User: The target is a Tat pathway signal sequence domain protein from Paracoccaceae.

Target sequence: MVRTSLFALVVAGSAAAQDTGGIAVDLNRLDPADNACRLTFVAQNALAPLTALALETVLFDQAGRVAALTLFDFADLPQGSRRVRQFDVAGVACADVAQVLINGVAACTGDSTTPATCAQALRVTGSVDDVEVLQ

Starting binder: MTLEEMIEQLKEIMDPEDFERLMDMNKGFLDMPDEKLVKQSLLSHFEFYLKRKGLPPAEDYFDLDDI

Predicted starting complex, target first:
Amino acid sequence: MVRTSLFALVVAGSAAAQDTGGIAVDLNRLDPADNACRLTFVAQNALAPLTALALETVLFDQAGRVAALTLFDFADLPQGSRRVRQFDVAGVACADVAQVLINGVAACTGDSTTPATCAQALRVTGSVDDVEVLQ
Amino acid sequence: MTLEEMIEQLKEIMDPEDFERLMDMNKGFLDMPDEKLVKQSLLSHFEFYLKRKGLPPAEDYFDLDDI
């Protein structure tokens, strides 16, 4: 009597490559700069070339209060390249920044792109300890 | 200058469609107690507009120390 036990091997598909088809924006560093906090972002665009990307950004302090509200101009983002963009937020100490919210896409200019389609393709991440990046 | 004065000047300076877009992006912030935060946001949107249009910098339209 041969007992045939068929174990169904469920191969979970790899999810490791799901972010390669959009706009990746990573907060890479915070550095003090002349009565300001300098935010360094690394951006990579897998969409058609963008001639403009502008992101409405909110900084929250350690108490959860709005500390800055500003537009970050990422400028042009060629397809497949990485770009480093830096922004000085005056009157904010880096130690006071607890959260960075990408609140919306103010501009996204490219072939067959709109702010709405870029917002759907946008993936934000943070690489700074104790600073949360949200969308 | 006051937030209201800044908005009125932006309305006179900017193309109507671009002004309405700027206001639409910022309308949820207009009641914030700290008007400085709202003016900071409006200025950043205006600076973006000027650059994309190839127009003079914001200092040509506003005394930035007065904002």

All structures and outcomes here are a structural model's predictions, plausible but unverified.

What happens with phenylalanine in place of binder Ser41 and alanine in place of Ser44? Ser41 makes a backbone hydrogen bond with target Leu69, while Ser44 touches target Thr70 and bonds to Leu71's backbone.

Advisor: The modelled interaction gets much weaker. Phe41 reaches target Glu56, Leu69 and Thr70, but both hydrogen bonds disappear, probably loosening the binder's third helix from this strand.

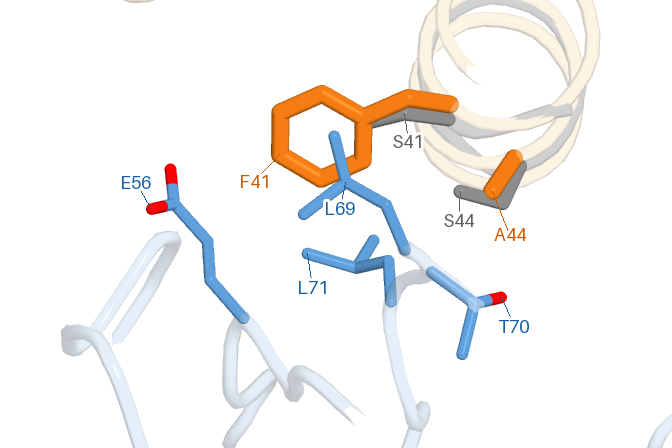
Phenylalanine replaces Ser41 and alanine replaces Ser44 near target Glu56 and Leu69 to Leu71, with old side chains gray, new ones orange and target residues blue. In every panel, a dashed line is a polar contact in that particular model; only those that persist from model to model count as bonds in the text.

User: What about glutamine in place of both Arg21 and Lys51, with arginine in place of Leu37? Arg21 grazes target Ala106, Lys51 forms a salt bridge with target Asp73, and Leu37 rests on target Val66 and Ala68.

Advisor: This is predicted to be very harmful, and no reliable placement emerges. Putting charge on a nonpolar patch and removing the salt bridge could both contribute.

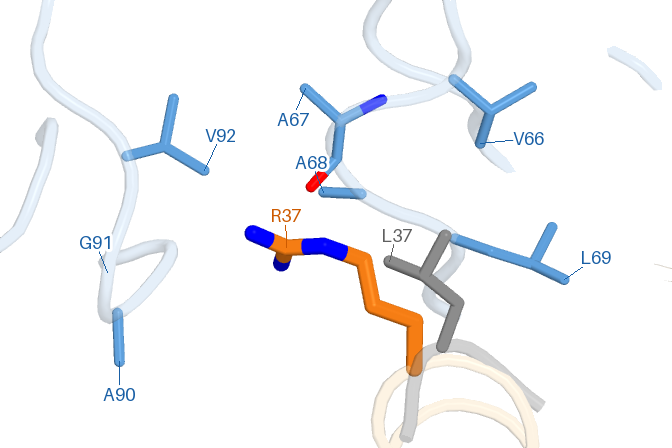
Arginine replaces Leu37 near target Val66 to Leu69, overlaid on the earlier pose.

User: Suppose arginine in place of Leu37 comes with isoleucine in place of Ser41, by target Leu69, and phenylalanine in place of Met6, which has no steady contact?

Advisor: That variant is far less likely to bind, by the model. Its position is uncertain, though branched isoleucine may crowd the strand.

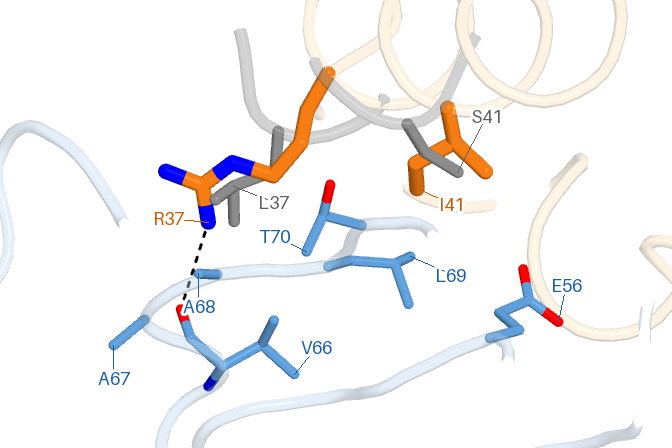
Arginine replaces Leu37 and isoleucine replaces Ser41 near target Val66 to Thr70.

User: And valine in place of Ser41, tryptophan in place of Phe48 and tyrosine in place of Arg52? Phe48 covers target Ala54, Leu71, Asp73 and Ala107; Arg52 skims target Thr51, Ala52 and Thr109.

Advisor: These are expected to hurt badly. The model cannot settle the binder, so excess bulk at 41 or 48 is only a guess.

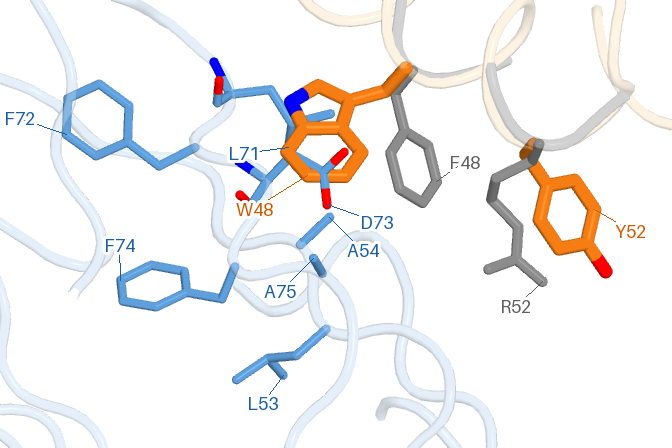
Tryptophan replaces Phe48 and tyrosine replaces Arg52 near target Ala54, Leu71 and Asp73, overlaid on the earlier pose.

User: How about arginine in place of Leu37, asparagine in place of Ser41 and glutamine in place of Lys51? The originals meet target Val66, Leu69 and Asp73, respectively.

Advisor: The combination is computed to be strongly unfavorable, with no dependable pose. Arg37 recurs in these losses, making it suspect, but it never appears alone.

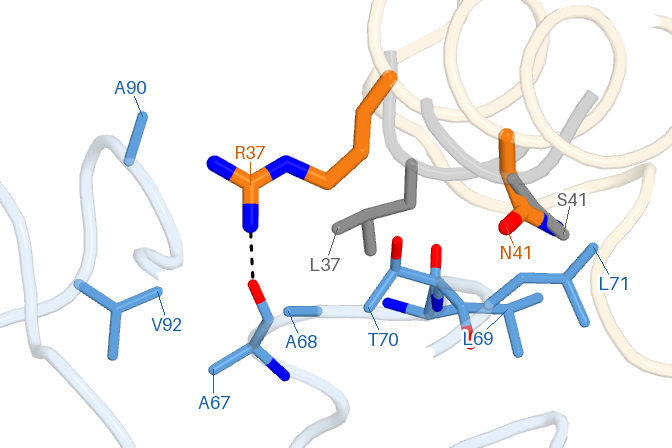
Arginine replaces Leu37 and asparagine replaces Ser41 near target Ala67 to Leu71.

User: What does leucine in place of Ser44 do alone? The serine lies against target Thr70 and Leu71.

Advisor: It makes the modelled interaction much weaker, leaving no convincing complex. Leucine has no hydroxyl to offer target Leu71's backbone and is probably too large here.

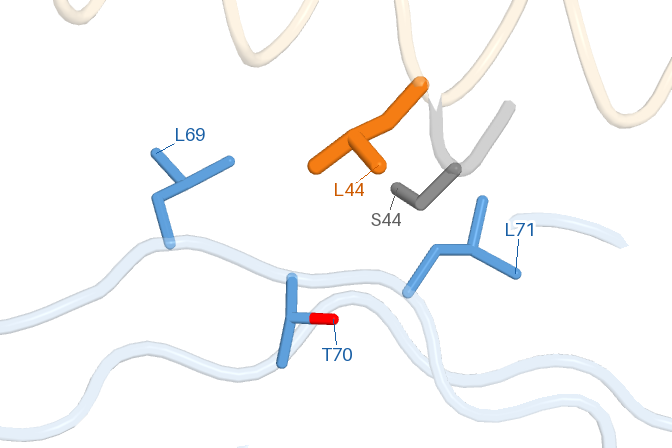
Leucine replaces Ser44 beside target Leu69, Thr70 and Leu71.

User: What about serine in place of Gln40, which hydrogen-bonds to target Leu69's backbone, and isoleucine in place of Phe48, which spans target Ala54 to Ala107?

Advisor: The pair is predicted to be very harmful. No trustworthy arrangement results; serine may fall short of the backbone, and isoleucine lacks the ring's broad face.

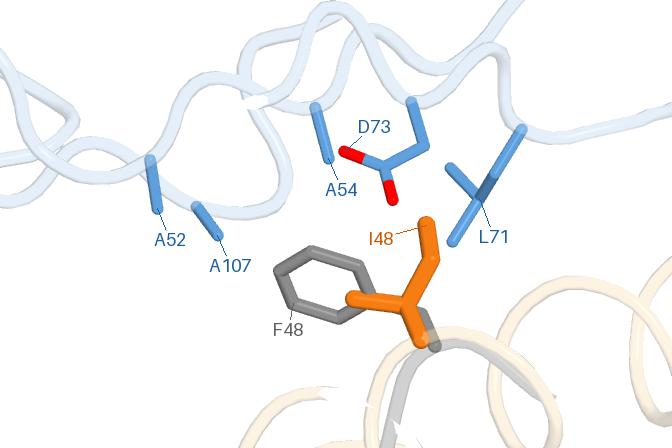
Isoleucine replaces Phe48 near target Ala54, Leu71, Asp73 and Ala107.

User: Consider phenylalanine in place of Met25, proline in place of Gly28 and tyrosine in place of His45. Met25 touches target Ala106, His45 touches target Leu71, and Gly28 has no lasting contact.

Advisor: Together they are expected to help, and this variant becomes the baseline. Phe25 meets target Glu56 and Asn103, Tyr45 stays on Leu71, and Pro28 remains clear. Binder Leu37 loses target Ala68, and Ser41 loses its backbone bond. The larger rings may cover the sheet better, but no substitution can be credited individually.

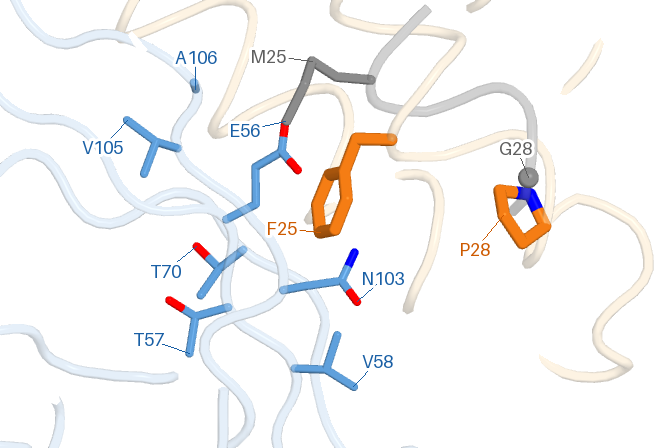
Phenylalanine replaces Met25 and proline replaces Gly28 near target Glu56, Asn103 and Ala106.

User: And methionine in place of Phe29, which sits on target Leu69, with isoleucine in place of Leu37, now on target Val66 and Ala67?

Advisor: The modelled interaction gets weaker. Met29 keeps target Leu69 and Ile37 adds Ala68, so the contacts don't explain it; perhaps the rigid ring at 29 matters.

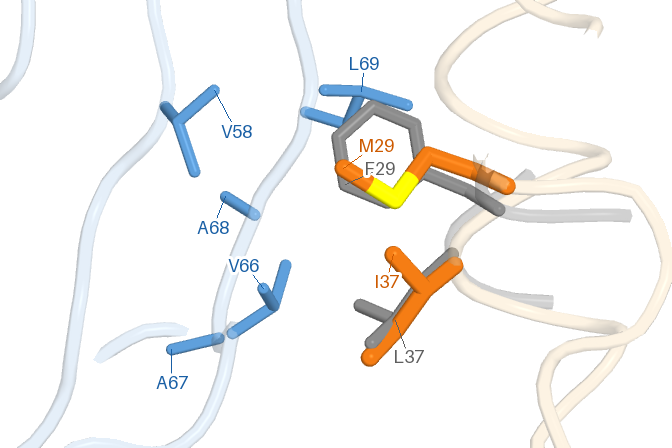
Isoleucine replaces Leu37 and methionine replaces Phe29 near target Val66 to Leu69.

User: What of methionine in place of Phe25, isoleucine in place of Ser44 and glutamine in place of Tyr45? Phe25 contacts target Glu56 and Asn103, Ser44 target Thr70 and Leu71, and Tyr45 target Leu71.

Advisor: By the model, binding becomes far less likely. The binder shifts: Met25 meets target Ala107, Ile44 meets Thr70, Phe72 and Val89, and Gln45 keeps Leu71. Losing Ser44's hydrogen bond may again contribute.

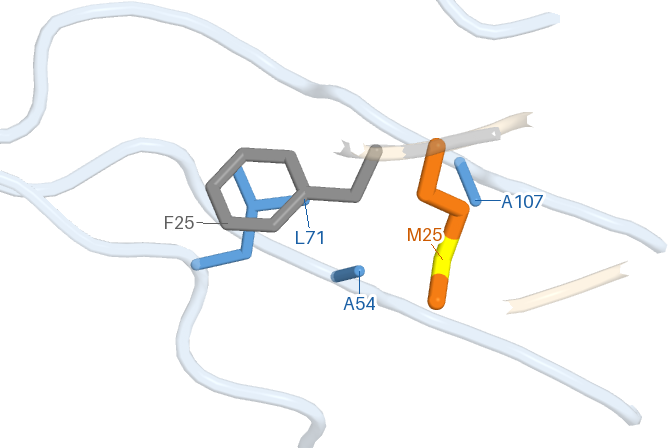
Methionine replaces Phe25 near target Ala54, Leu71 and Ala107, with the old binder overlaid on the new pose.

User: What about just glutamine in place of Arg52, which has no stable contact in the baseline?

Advisor: This is computed to be favorable and joins the baseline. Gln52 only brushes target Ala52, while binder Ser44 gains a hydrogen bond to target Thr70. These small changes leave the reason unclear.

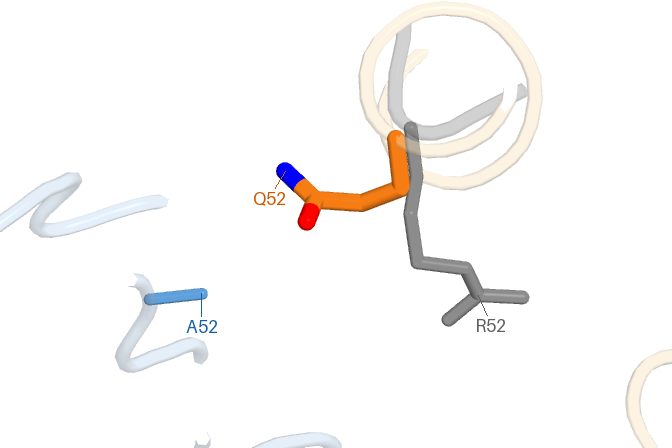
Glutamine replaces Arg52 near target Ala52.

User: And lysine in place of both Gln9 and Arg21, with glycine in place of Pro57? Only Arg21 reaches the target, barely, at Ala106.

Advisor: They are predicted to be harmless, with no real gain, so the baseline stays. None of the new residues holds a contact, which probably explains the indifference.

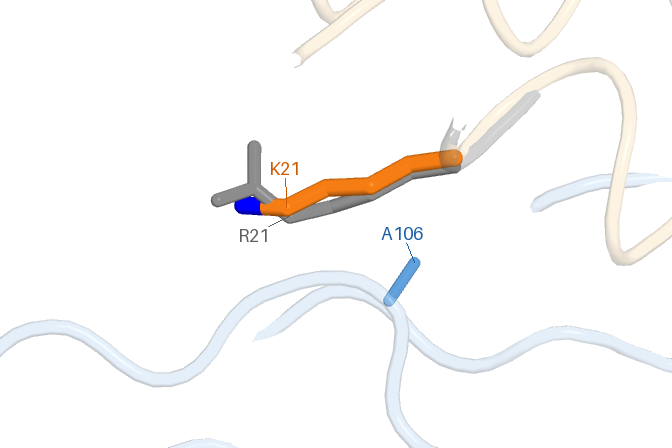
Lysine replaces Arg21 near target Ala106.

User: How about leucine in place of Phe29, on target Leu69, and glutamine in place of Leu37, on target Val66 and Ala67?

Advisor: Expect these to hurt greatly. Leu29 keeps target Leu69, but Gln37 trades its packing for a hydrogen bond to Val66's backbone, and binder Ser44 loses its bond to target Thr70. A polar group probably covers this greasy patch poorly.

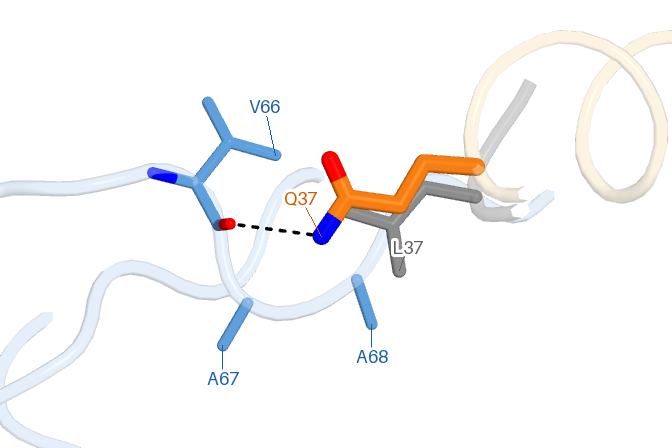
Glutamine replaces Leu37 beside target Val66, Ala67 and Ala68.

User: What about histidine in place of Phe25, on target Glu56 and Asn103, and phenylalanine in place of Leu37, on target Val66 and Ala67?

Advisor: The modelled interaction gets stronger, and both enter the baseline. His25 touches target Ala106, and Phe37 extends to Ala68. Binder Phe29 gains target Glu56, and Gln40 gains Ala68 and its bond to Leu69's backbone, though Ser44's bond to Thr70 goes. The ring at 37 plausibly suits the flat alanine surface, but His25 may share the credit.

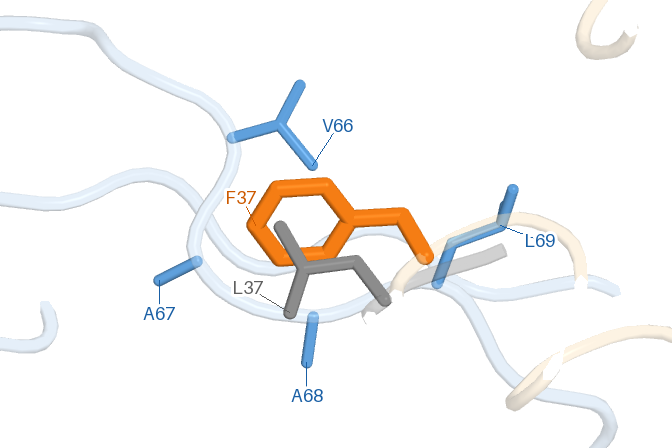
Phenylalanine replaces Leu37 beside target Val66 to Leu69.

User: What does phenylalanine in place of Ser41 do alone? In this baseline, the serine touches target Leu69 and again has its backbone bond there.

Advisor: It is computed to be unfavorable. Phe41 keeps that bond and adds target Glu56, Thr70 and Leu71, and binder Ser44 regains its bond to target Thr70. However, binder Tyr45 loses its hydrogen bond to target Glu56 and its contact with Ala106, suggesting that the ring crowds its neighbor.

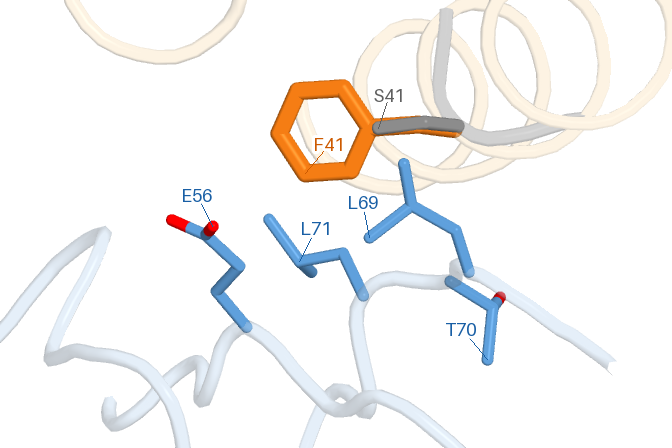
Phenylalanine replaces Ser41 near target Glu56 and Leu69 to Leu71.

User: And isoleucine in place of His25, aspartate in place of Ser41 and leucine in place of Phe48? The originals touch target Ala106, Leu69 and the patch around Leu71, respectively.

Advisor: The predicted harm is large. Ile25 hardly reaches target Glu56, Asp41 brings a like charge close to it, and Leu48 keeps only target Leu71. Binder Gln40 loses its hold, although Ser44 bonds to target Thr70. Repulsion and reduced packing probably combine.

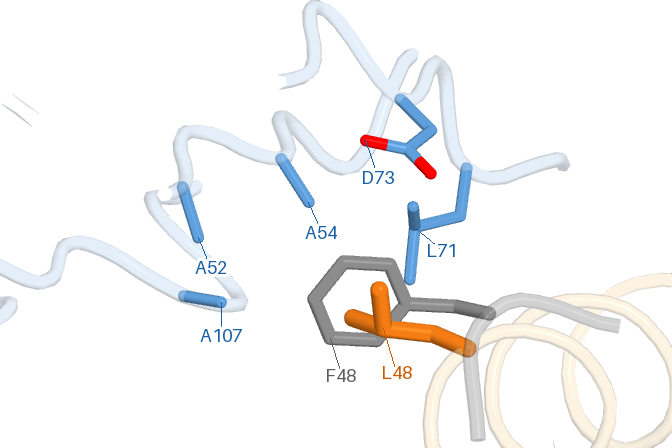
Leucine replaces Phe48 near target Ala54, Leu71, Asp73 and Ala107.

User: What about glutamate in place of Lys51, the salt-bridge partner of target Asp73?

Advisor: The variant is less likely to bind, by the model. Glu51 scarcely touches target Asp73, presumably because attraction has turned into repulsion.

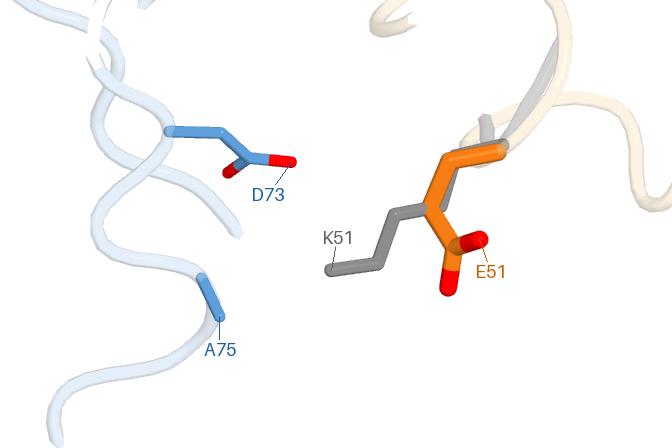
Glutamate replaces Lys51 near target Asp73 and Ala75.

User: Which design is best overall?

Advisor: The baseline carrying His25, Pro28, Phe37, Tyr45 and Gln52. Its modelled interaction is much stronger than the starting binder's, and its interface is confidently predicted.

Final binder: MTLEEMIEQLKEIMDPEDFERLMDHNKPFLDMPDEKFVKQSLLSYFEFYLKQKGLPPAEDYFDLDDI

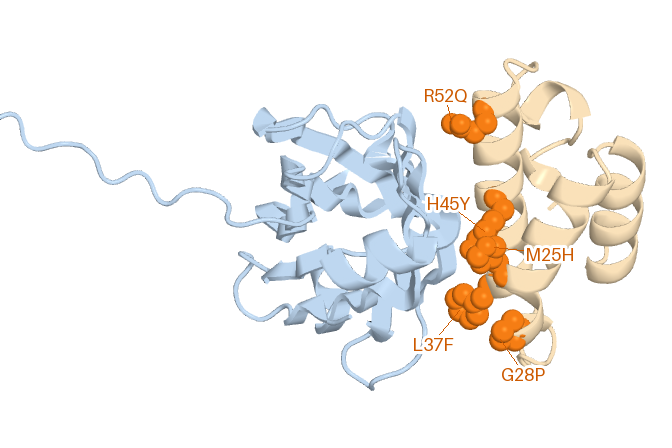
The whole final complex shows the target in pale blue, the binder in pale orange and side chains differing from the start as orange spheres.

User: What does this target want from a binder?

Advisor: The predictions favor a helix lying along target Val66 to Asp73, with polar residues meeting the strand's backbone. Binder Gln40 and Ser41 bond to target Leu69, and Ser44 to Leu71. Serine is favored at 41 and 44, where every variant with a replacement fares worse.

Around these, the model favors rings: binder Phe37 over target Val66 to Ala68, Phe29 against Glu56 and Leu69, Phe48 across Ala54, Leu71 and Ala107, and Tyr45 on Leu71, bonding to Glu56. Binder Met32 on target Val66 and His25 on Ala106 complete the packing. Lysine is favored at binder 51, opposite target Asp73, and glutamine over arginine at 52.

The predictions argue against bulk at 41 and 44, polar or charged side chains at 37, losing phenylalanine at 29 or 48, and acids facing target Glu56 or Asp73, though many of these lessons rest on combined substitutions.